Researcher: The binder, an antibody Fv, covers a surface of strands and adjoining loops on a NirD/YgiW/YdeI family stress tolerance protein from Rahnella, where hydrophobic side chains lie among positively charged ones.

The target sequence is: MVKKSALLIMLFPMFALANHSHTREVTVAQAKTLRDDARVMLTGKIISYAGDDDRYWFQDSTGKIRIDVDDDDDDDERRLIGKTVHIIGDVDKDDGRVEIDVDHVVVGN

The starting design is: VH: QVQLQHSGGGLEQPGGSLRISCAASGFIFSEYIMSWVRQAPGKGLQWVSTIYGDGSTTHYADSVRGRFTVSRDTSKNMVYLQMNSLRVEDTALYYCVKVDVINEFWGQGTLVTVSS VL: DIQMTQSPATLSVSPGETVTLSCRASQSIEGLLAWYRHKAGQAPMILVSGASIRASGAPARFSGSGYGTEFTLTITSLQSEDFAVYYCLQSEDDVDTFGQGTKVEVK

Modeller: The structures are computer predictions, and each outcome is calculated from their interfaces, not measured. Numbering runs sequentially along each chain. Residues marked VH or VL are the binder's, and unmarked ones are the target's.

Researcher: With the starting design as baseline, what comes of glycine in place of VH Ser30, phenylalanine in place of VH Tyr32, tyrosine in place of VL Leu32 and alanine in place of VL Ile53?

Modeller: That variant ranks far worse, and its placement on the target is uncertain. In the baseline, VH Ser30 makes a backbone hydrogen bond to Ser61, and VH Tyr32 is peripheral. VL Leu32 rests against Ile47, Trp57 and Lys64, and VL Ile53 against Ile81 and Gly82. Tyrosine may crowd one patch while alanine underfills the other, but no single mutation can be blamed.

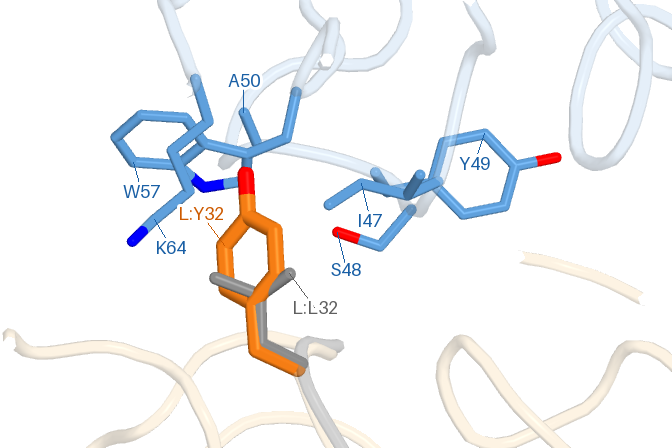
Tyrosine in place of VL Leu32, overlaid on the baseline pose near Ile47, Trp57 and Lys64, with the old side chain gray, the new one orange and the target blue. Here and below, any dashes link polar atoms that lie close in one sampled model; the description keeps to bonds found in a majority of the models.

Researcher: What about leucine in place of both VH Tyr52 and VL Gly31, with valine in place of both VL Glu30 and VL Leu32?

Modeller: It ranks far worse, with no reliable pose. VH Tyr52 normally covers Ser61, Thr62 and Gly63, while VL Glu30 hydrogen-bonds to Trp57 and forms a salt bridge with Arg66. Valine can make neither bond, though the other mutations may also contribute.

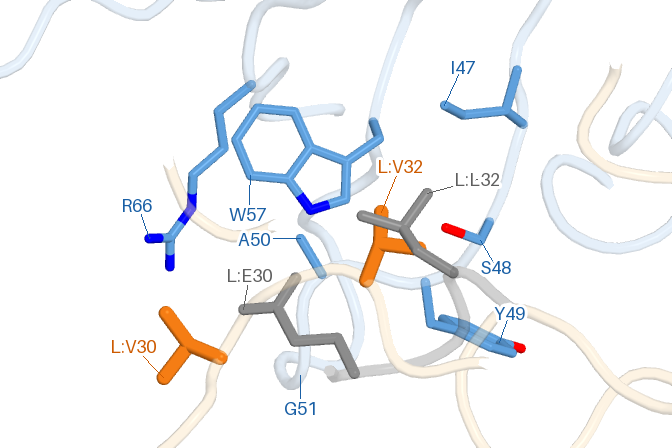
Valine in place of VL Leu32 and VL Glu30, near Ile47, Trp57 and Arg66.

Researcher: And tyrosine in place of VL Glu30 alone, in CDR-L1?

Modeller: Predicted affinity is far lower, and the pose becomes doubtful. Glutamate fits against Ala50 and Trp57 while pairing with Arg66. A bulky, neutral ring probably cannot stand in for that carboxylate.

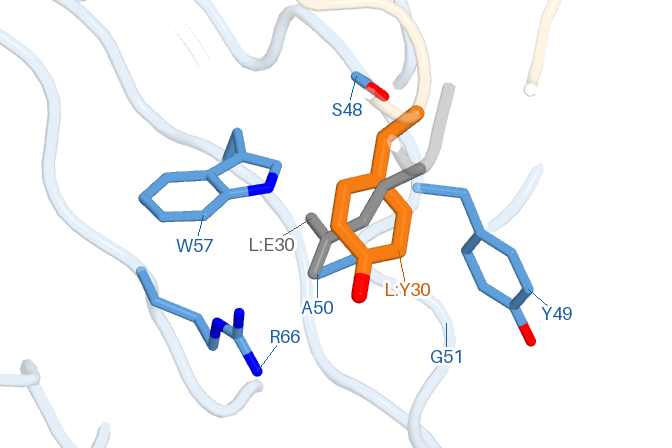
Tyrosine in place of VL Glu30, near Ala50, Trp57 and Arg66.

Researcher: How does asparagine in place of its neighbour, VL Gly31, fare?

Modeller: It ranks far worse, without a dependable pose. Glycine only grazes Ser48 and Tyr49, so lost contacts explain little. The loop may have no room for a side chain, or may need a backbone shape that glycine adopts easily.

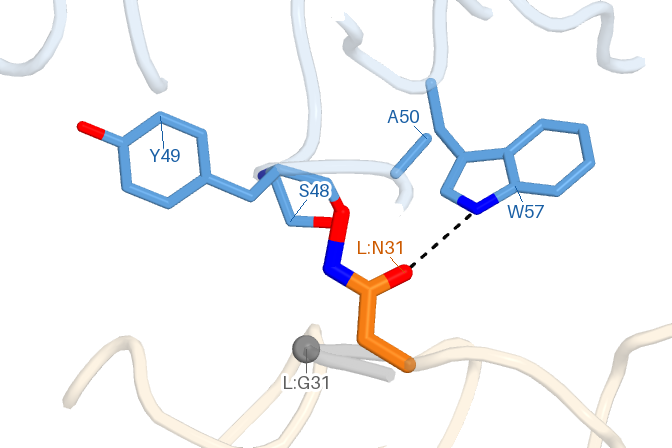
Asparagine in place of VL Gly31, near Ser48 and Tyr49.

Researcher: In CDR-H1, what does tyrosine in place of VH Glu31 do?

Modeller: Predicted affinity is lower. Both residues just brush Ser61, so the ring finds no new partner, and the contacts leave the decline unexplained.

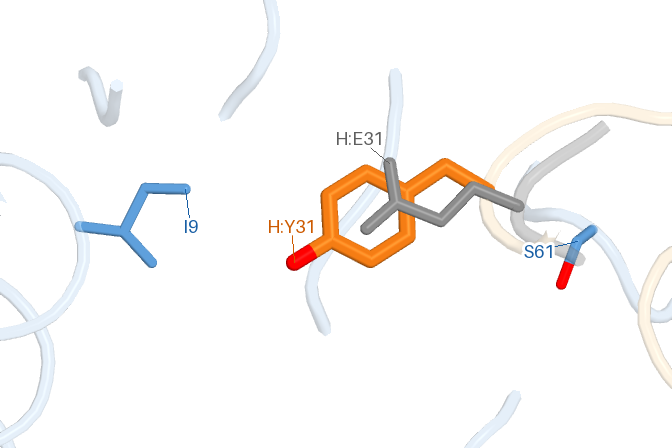
Tyrosine in place of VH Glu31, with Ile9 and Ser61.

Researcher: And histidine in place of VH Gly53, in CDR-H2?

Modeller: The variant ranks worse, and its pose is uncertain. The glycine backbone hydrogen-bonds to the backbone of Ser61, a close approach that an imidazole ring could obstruct.

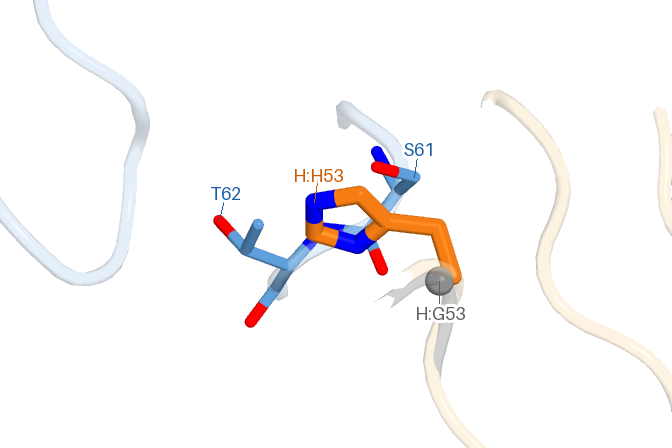
Histidine in place of VH Gly53, overlaid on the baseline pose near Ser61 and Thr62.

Researcher: What happens with leucine in place of VL Gly31 by itself?

Modeller: Predicted affinity is far lower, with no trustworthy placement. A hydrophobic side chain beside Ser48 and Tyr49 is as unwelcome as a polar one, which points to space or backbone shape.

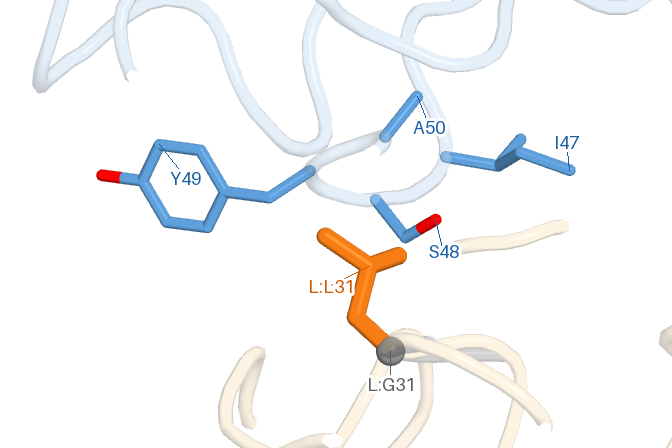
Leucine in place of VL Gly31, overlaid on the baseline pose near Ser48 and Tyr49.

Researcher: What about valine in place of VL Ile29, in the same loop?

Modeller: This ranks better and becomes the baseline. Neither residue touches the target consistently, so contacts do not explain the gain. The smaller branched side chain might help CDR-L1 settle.

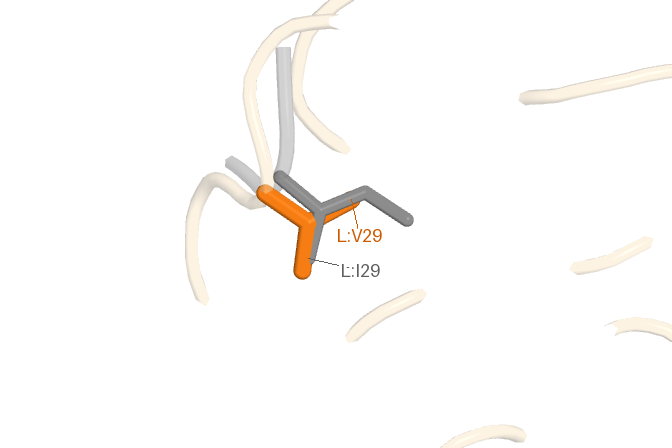
Valine in place of VL Ile29, with no target residue close enough to show.

Researcher: On that baseline, how do isoleucine in place of VL Glu30 and aspartate in place of VL Gly31 fare?

Modeller: Together they rank far worse and leave the pose unresolved. Isoleucine cannot keep the bonds to Trp57 and Arg66, and moving the acid one position along fills the glycine site. Either could be responsible.

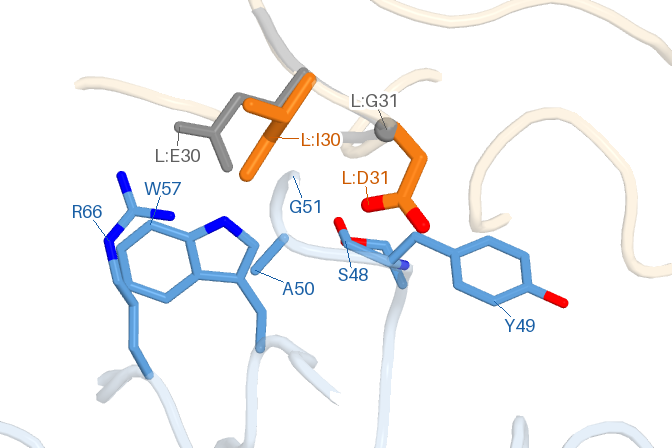
Isoleucine in place of VL Glu30 and aspartate in place of VL Gly31, overlaid on the baseline pose near Tyr49, Trp57 and Arg66.

Researcher: And lysine in place of VL Gly31?

Modeller: Predicted affinity is far lower, and the placement is unreliable. Even a flexible, charged side chain seems not to fit where glycine skims Ser48 and Tyr49.

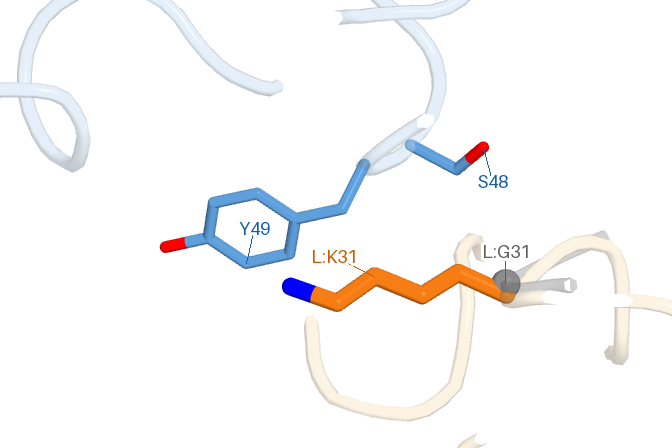
Lysine in place of VL Gly31, overlaid on the baseline pose near Ser48 and Tyr49.

Researcher: What does phenylalanine in place of VL Leu32 do?

Modeller: It ranks far worse, with no convincing pose. Leucine nestles among Ile47, Trp57 and Lys64. Phenylalanine is also hydrophobic, but larger and flat, so this patch seems to select for shape.

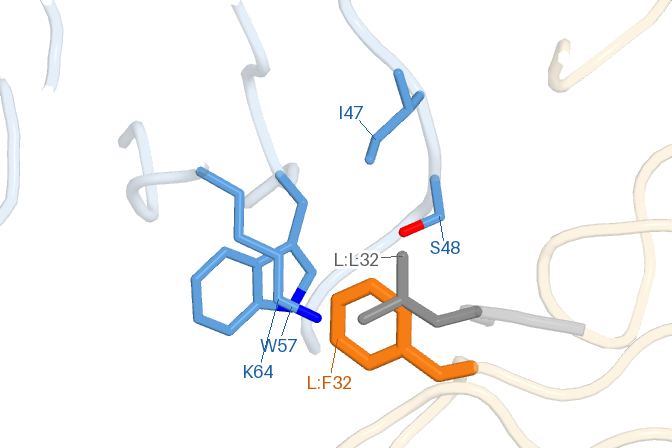
Phenylalanine in place of VL Leu32, near Ile47, Trp57 and Lys64.

Researcher: What about glutamate in place of both VH Tyr32 and VH Asp100, arginine in place of VL Leu32 and aspartate in place of VL Gly50?

Modeller: The combination ranks far worse, and its pose is in doubt. It lengthens the VH Asp100 side chain that forms a salt bridge with Lys45, puts positive charge beside Lys64, and adds an acid where VL Gly50 grazes Ile47 and Ser48. These effects cannot be separated.

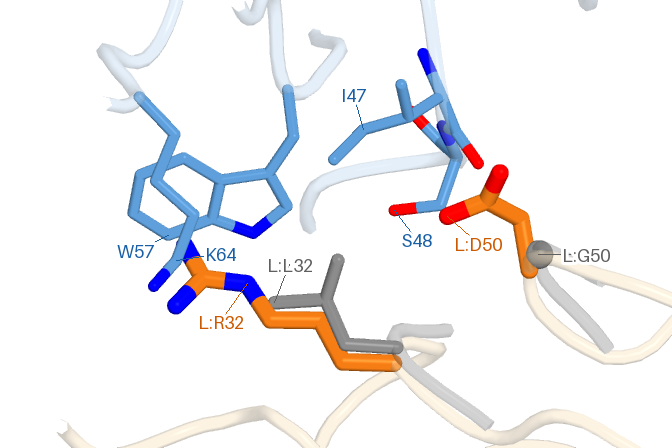
Arginine in place of VL Leu32 and aspartate in place of VL Gly50, overlaid on the baseline pose near Ile47, Ser48 and Lys64.

Researcher: And asparagine in place of VL Gly31 with aspartate in place of VL Ser52?

Modeller: Predicted affinity is far lower, with no secure placement. VL Ser52 has no lasting target contact in this baseline. The asparagine was already damaging alone, and the aspartate does not rescue it.

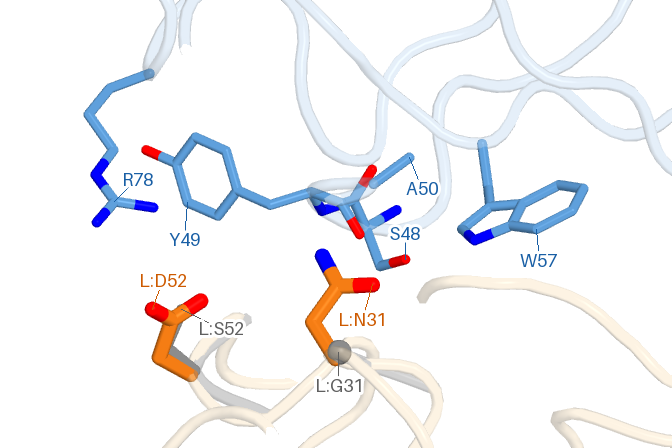
Asparagine in place of VL Gly31 and aspartate in place of VL Ser52, overlaid on the baseline pose near Ser48, Tyr49 and Arg78.

Researcher: How do asparagine in place of VH Thr57 and leucine in place of VL Ile53 fare?

Modeller: The pair ranks better, and both carry forward. VH Asn57 lightly touches Thr62, where threonine had no regular partner, and VL Leu53 keeps the hydrophobic contact with Ile81. Elsewhere, VH Tyr52 gains packing against Ser61 while VH Ile102 loses it against Gly82. The interface may shift subtly, but neither mutation can be credited alone.

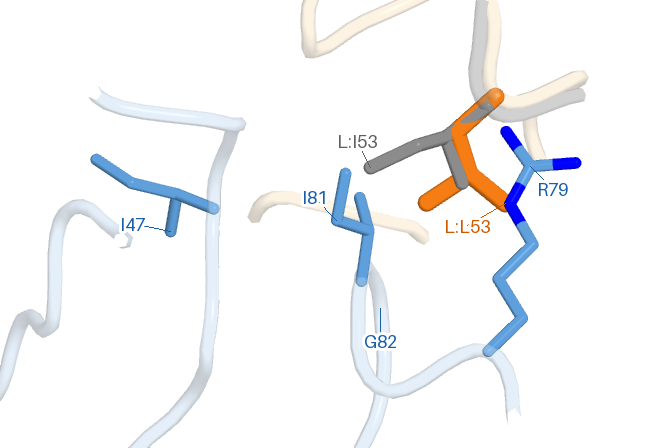
Leucine in place of VL Ile53, near Arg79, Ile81 and Gly82.

Researcher: What comes of threonine in place of VH Asp100, alanine in place of both VL Leu32 and VL Gly50, and lysine in place of VL Ser91?

Modeller: That variant ranks far worse and has no credible pose. It removes the acid facing Lys45 and shrinks the side chain against Ile47 and Trp57. It also adds positive charge where VL Ser91 makes a backbone hydrogen bond to Lys64. Any of the mutations could contribute.

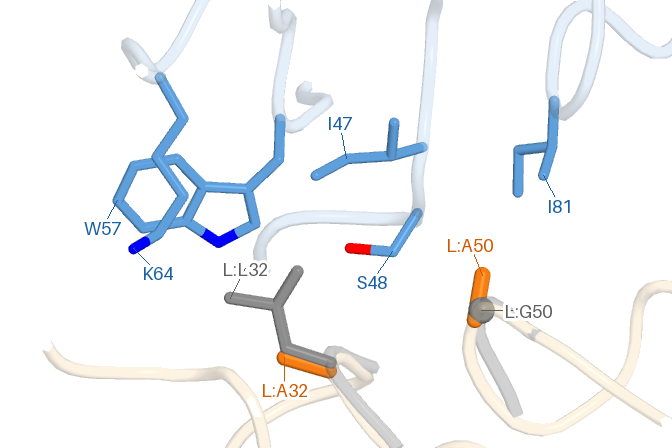
Alanine in place of VL Leu32 and VL Gly50, overlaid on the baseline pose near Ile47, Trp57 and Lys64.

Researcher: And phenylalanine in place of VL Leu32 with asparagine in place of VL Ser52?

Modeller: Predicted affinity is far lower, and the pose is unsettled. VL Ser52 hydrogen-bonds to Arg79 in the current baseline, and asparagine may disturb that, but the phenylalanine could account for the decline by itself.

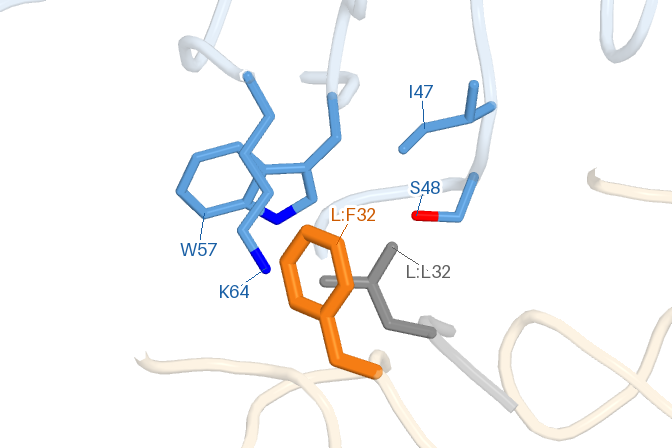
Phenylalanine in place of VL Leu32, near Ile47, Ser48 and Trp57.

Researcher: What about asparagine in place of VL Leu53, in CDR-L2?

Modeller: It ranks worse. Asparagine still lies against Ile81, but a polar amide is probably a poorer partner for that hydrocarbon side chain.

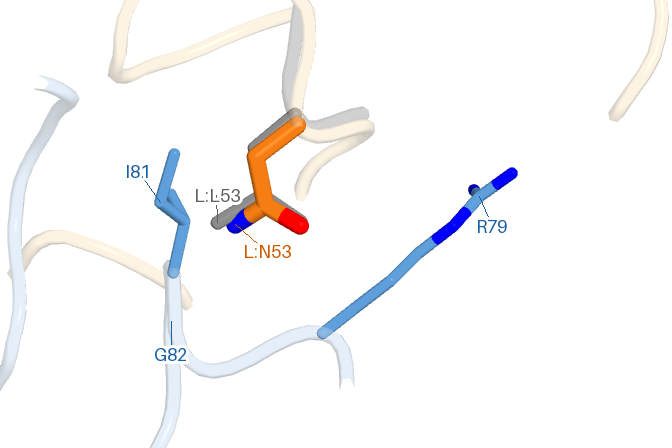
Asparagine in place of VL Leu53, near Ile81 and Gly82.

Researcher: And lysine in place of VH Glu31, arginine in place of VH Ile102, aspartate in place of VL Glu30 and isoleucine in place of VL Leu53?

Modeller: Predicted affinity is higher, making this the baseline. VH Arg102 hydrogen-bonds to the Gly82 backbone, where isoleucine had lost contact. VL Asp30 keeps the bonds to Trp57 and Arg66 and adds packing against Ala50. VL Ile53 reaches Gly82 as well as Ile81, while VH Lys31 still only brushes Ser61. VL Gly31 also gains a hydrogen bond between its backbone and that of Tyr49. The shorter acid may draw the loop closer, though the gain belongs to the whole set.

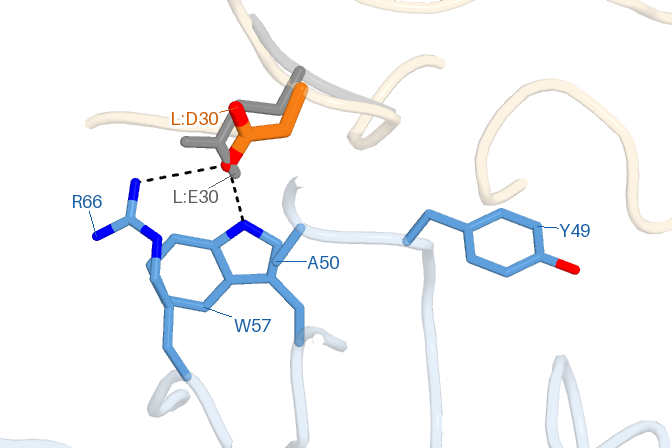
Aspartate in place of VL Glu30, near Ala50, Trp57 and Arg66.

Researcher: Which design is best overall?

Modeller: That one, which ranks far better than the start and has a confidently predicted interface. It carries VH Lys31, VH Asn57, VH Arg102, VL Val29 and VL Asp30, with VL Ile53 restored.

Its sequence is: VH: QVQLQHSGGGLEQPGGSLRISCAASGFIFSKYIMSWVRQAPGKGLQWVSTIYGDGSNTHYADSVRGRFTVSRDTSKNMVYLQMNSLRVEDTALYYCVKVDVRNEFWGQGTLVTVSS VL: DIQMTQSPATLSVSPGETVTLSCRASQSVDGLLAWYRHKAGQAPMILVSGASIRASGAPARFSGSGYGTEFTLTITSLQSEDFAVYYCLQSEDDVDTFGQGTKVEVK

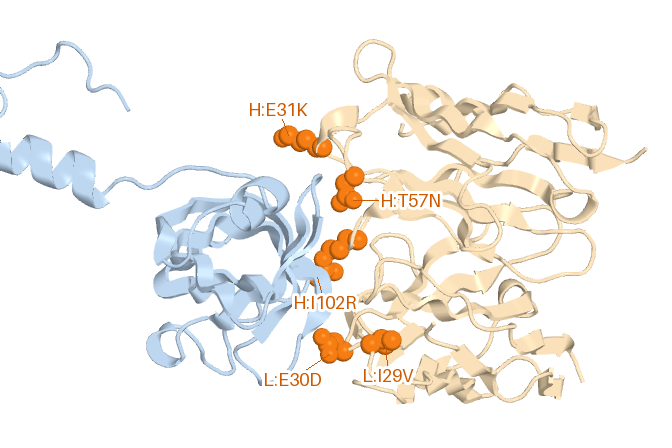
The final complex, with the target pale blue, the binder pale orange and side chains that differ from the start as orange spheres.

Researcher: So what does this target want from a binder?

Modeller: The predictions favor acids facing its basic residues: VL Asp30 and VL Glu92 at Arg66, and VH Asp100 at Lys45. They favor mid-sized aliphatic side chains on its hydrophobic patches, with VL Leu32 against Ile47 and Trp57, VH Val101 against Ile47, and isoleucine or leucine at VL position 53 against Ile81. Glycine suits VL position 31 and VH position 53, where the backbones meet at Tyr49 and Ser61.

VH Ile33 and VH Tyr52 cover the Ser61 region, VL Tyr67 lies against Tyr49, and VH Arg102 bonds to the Gly82 backbone, though none is varied alone. The predictions argue against adding side chains at those glycines, losing the acid at VL position 30, putting an aromatic ring at VL position 32, or setting a polar amide against Ile81.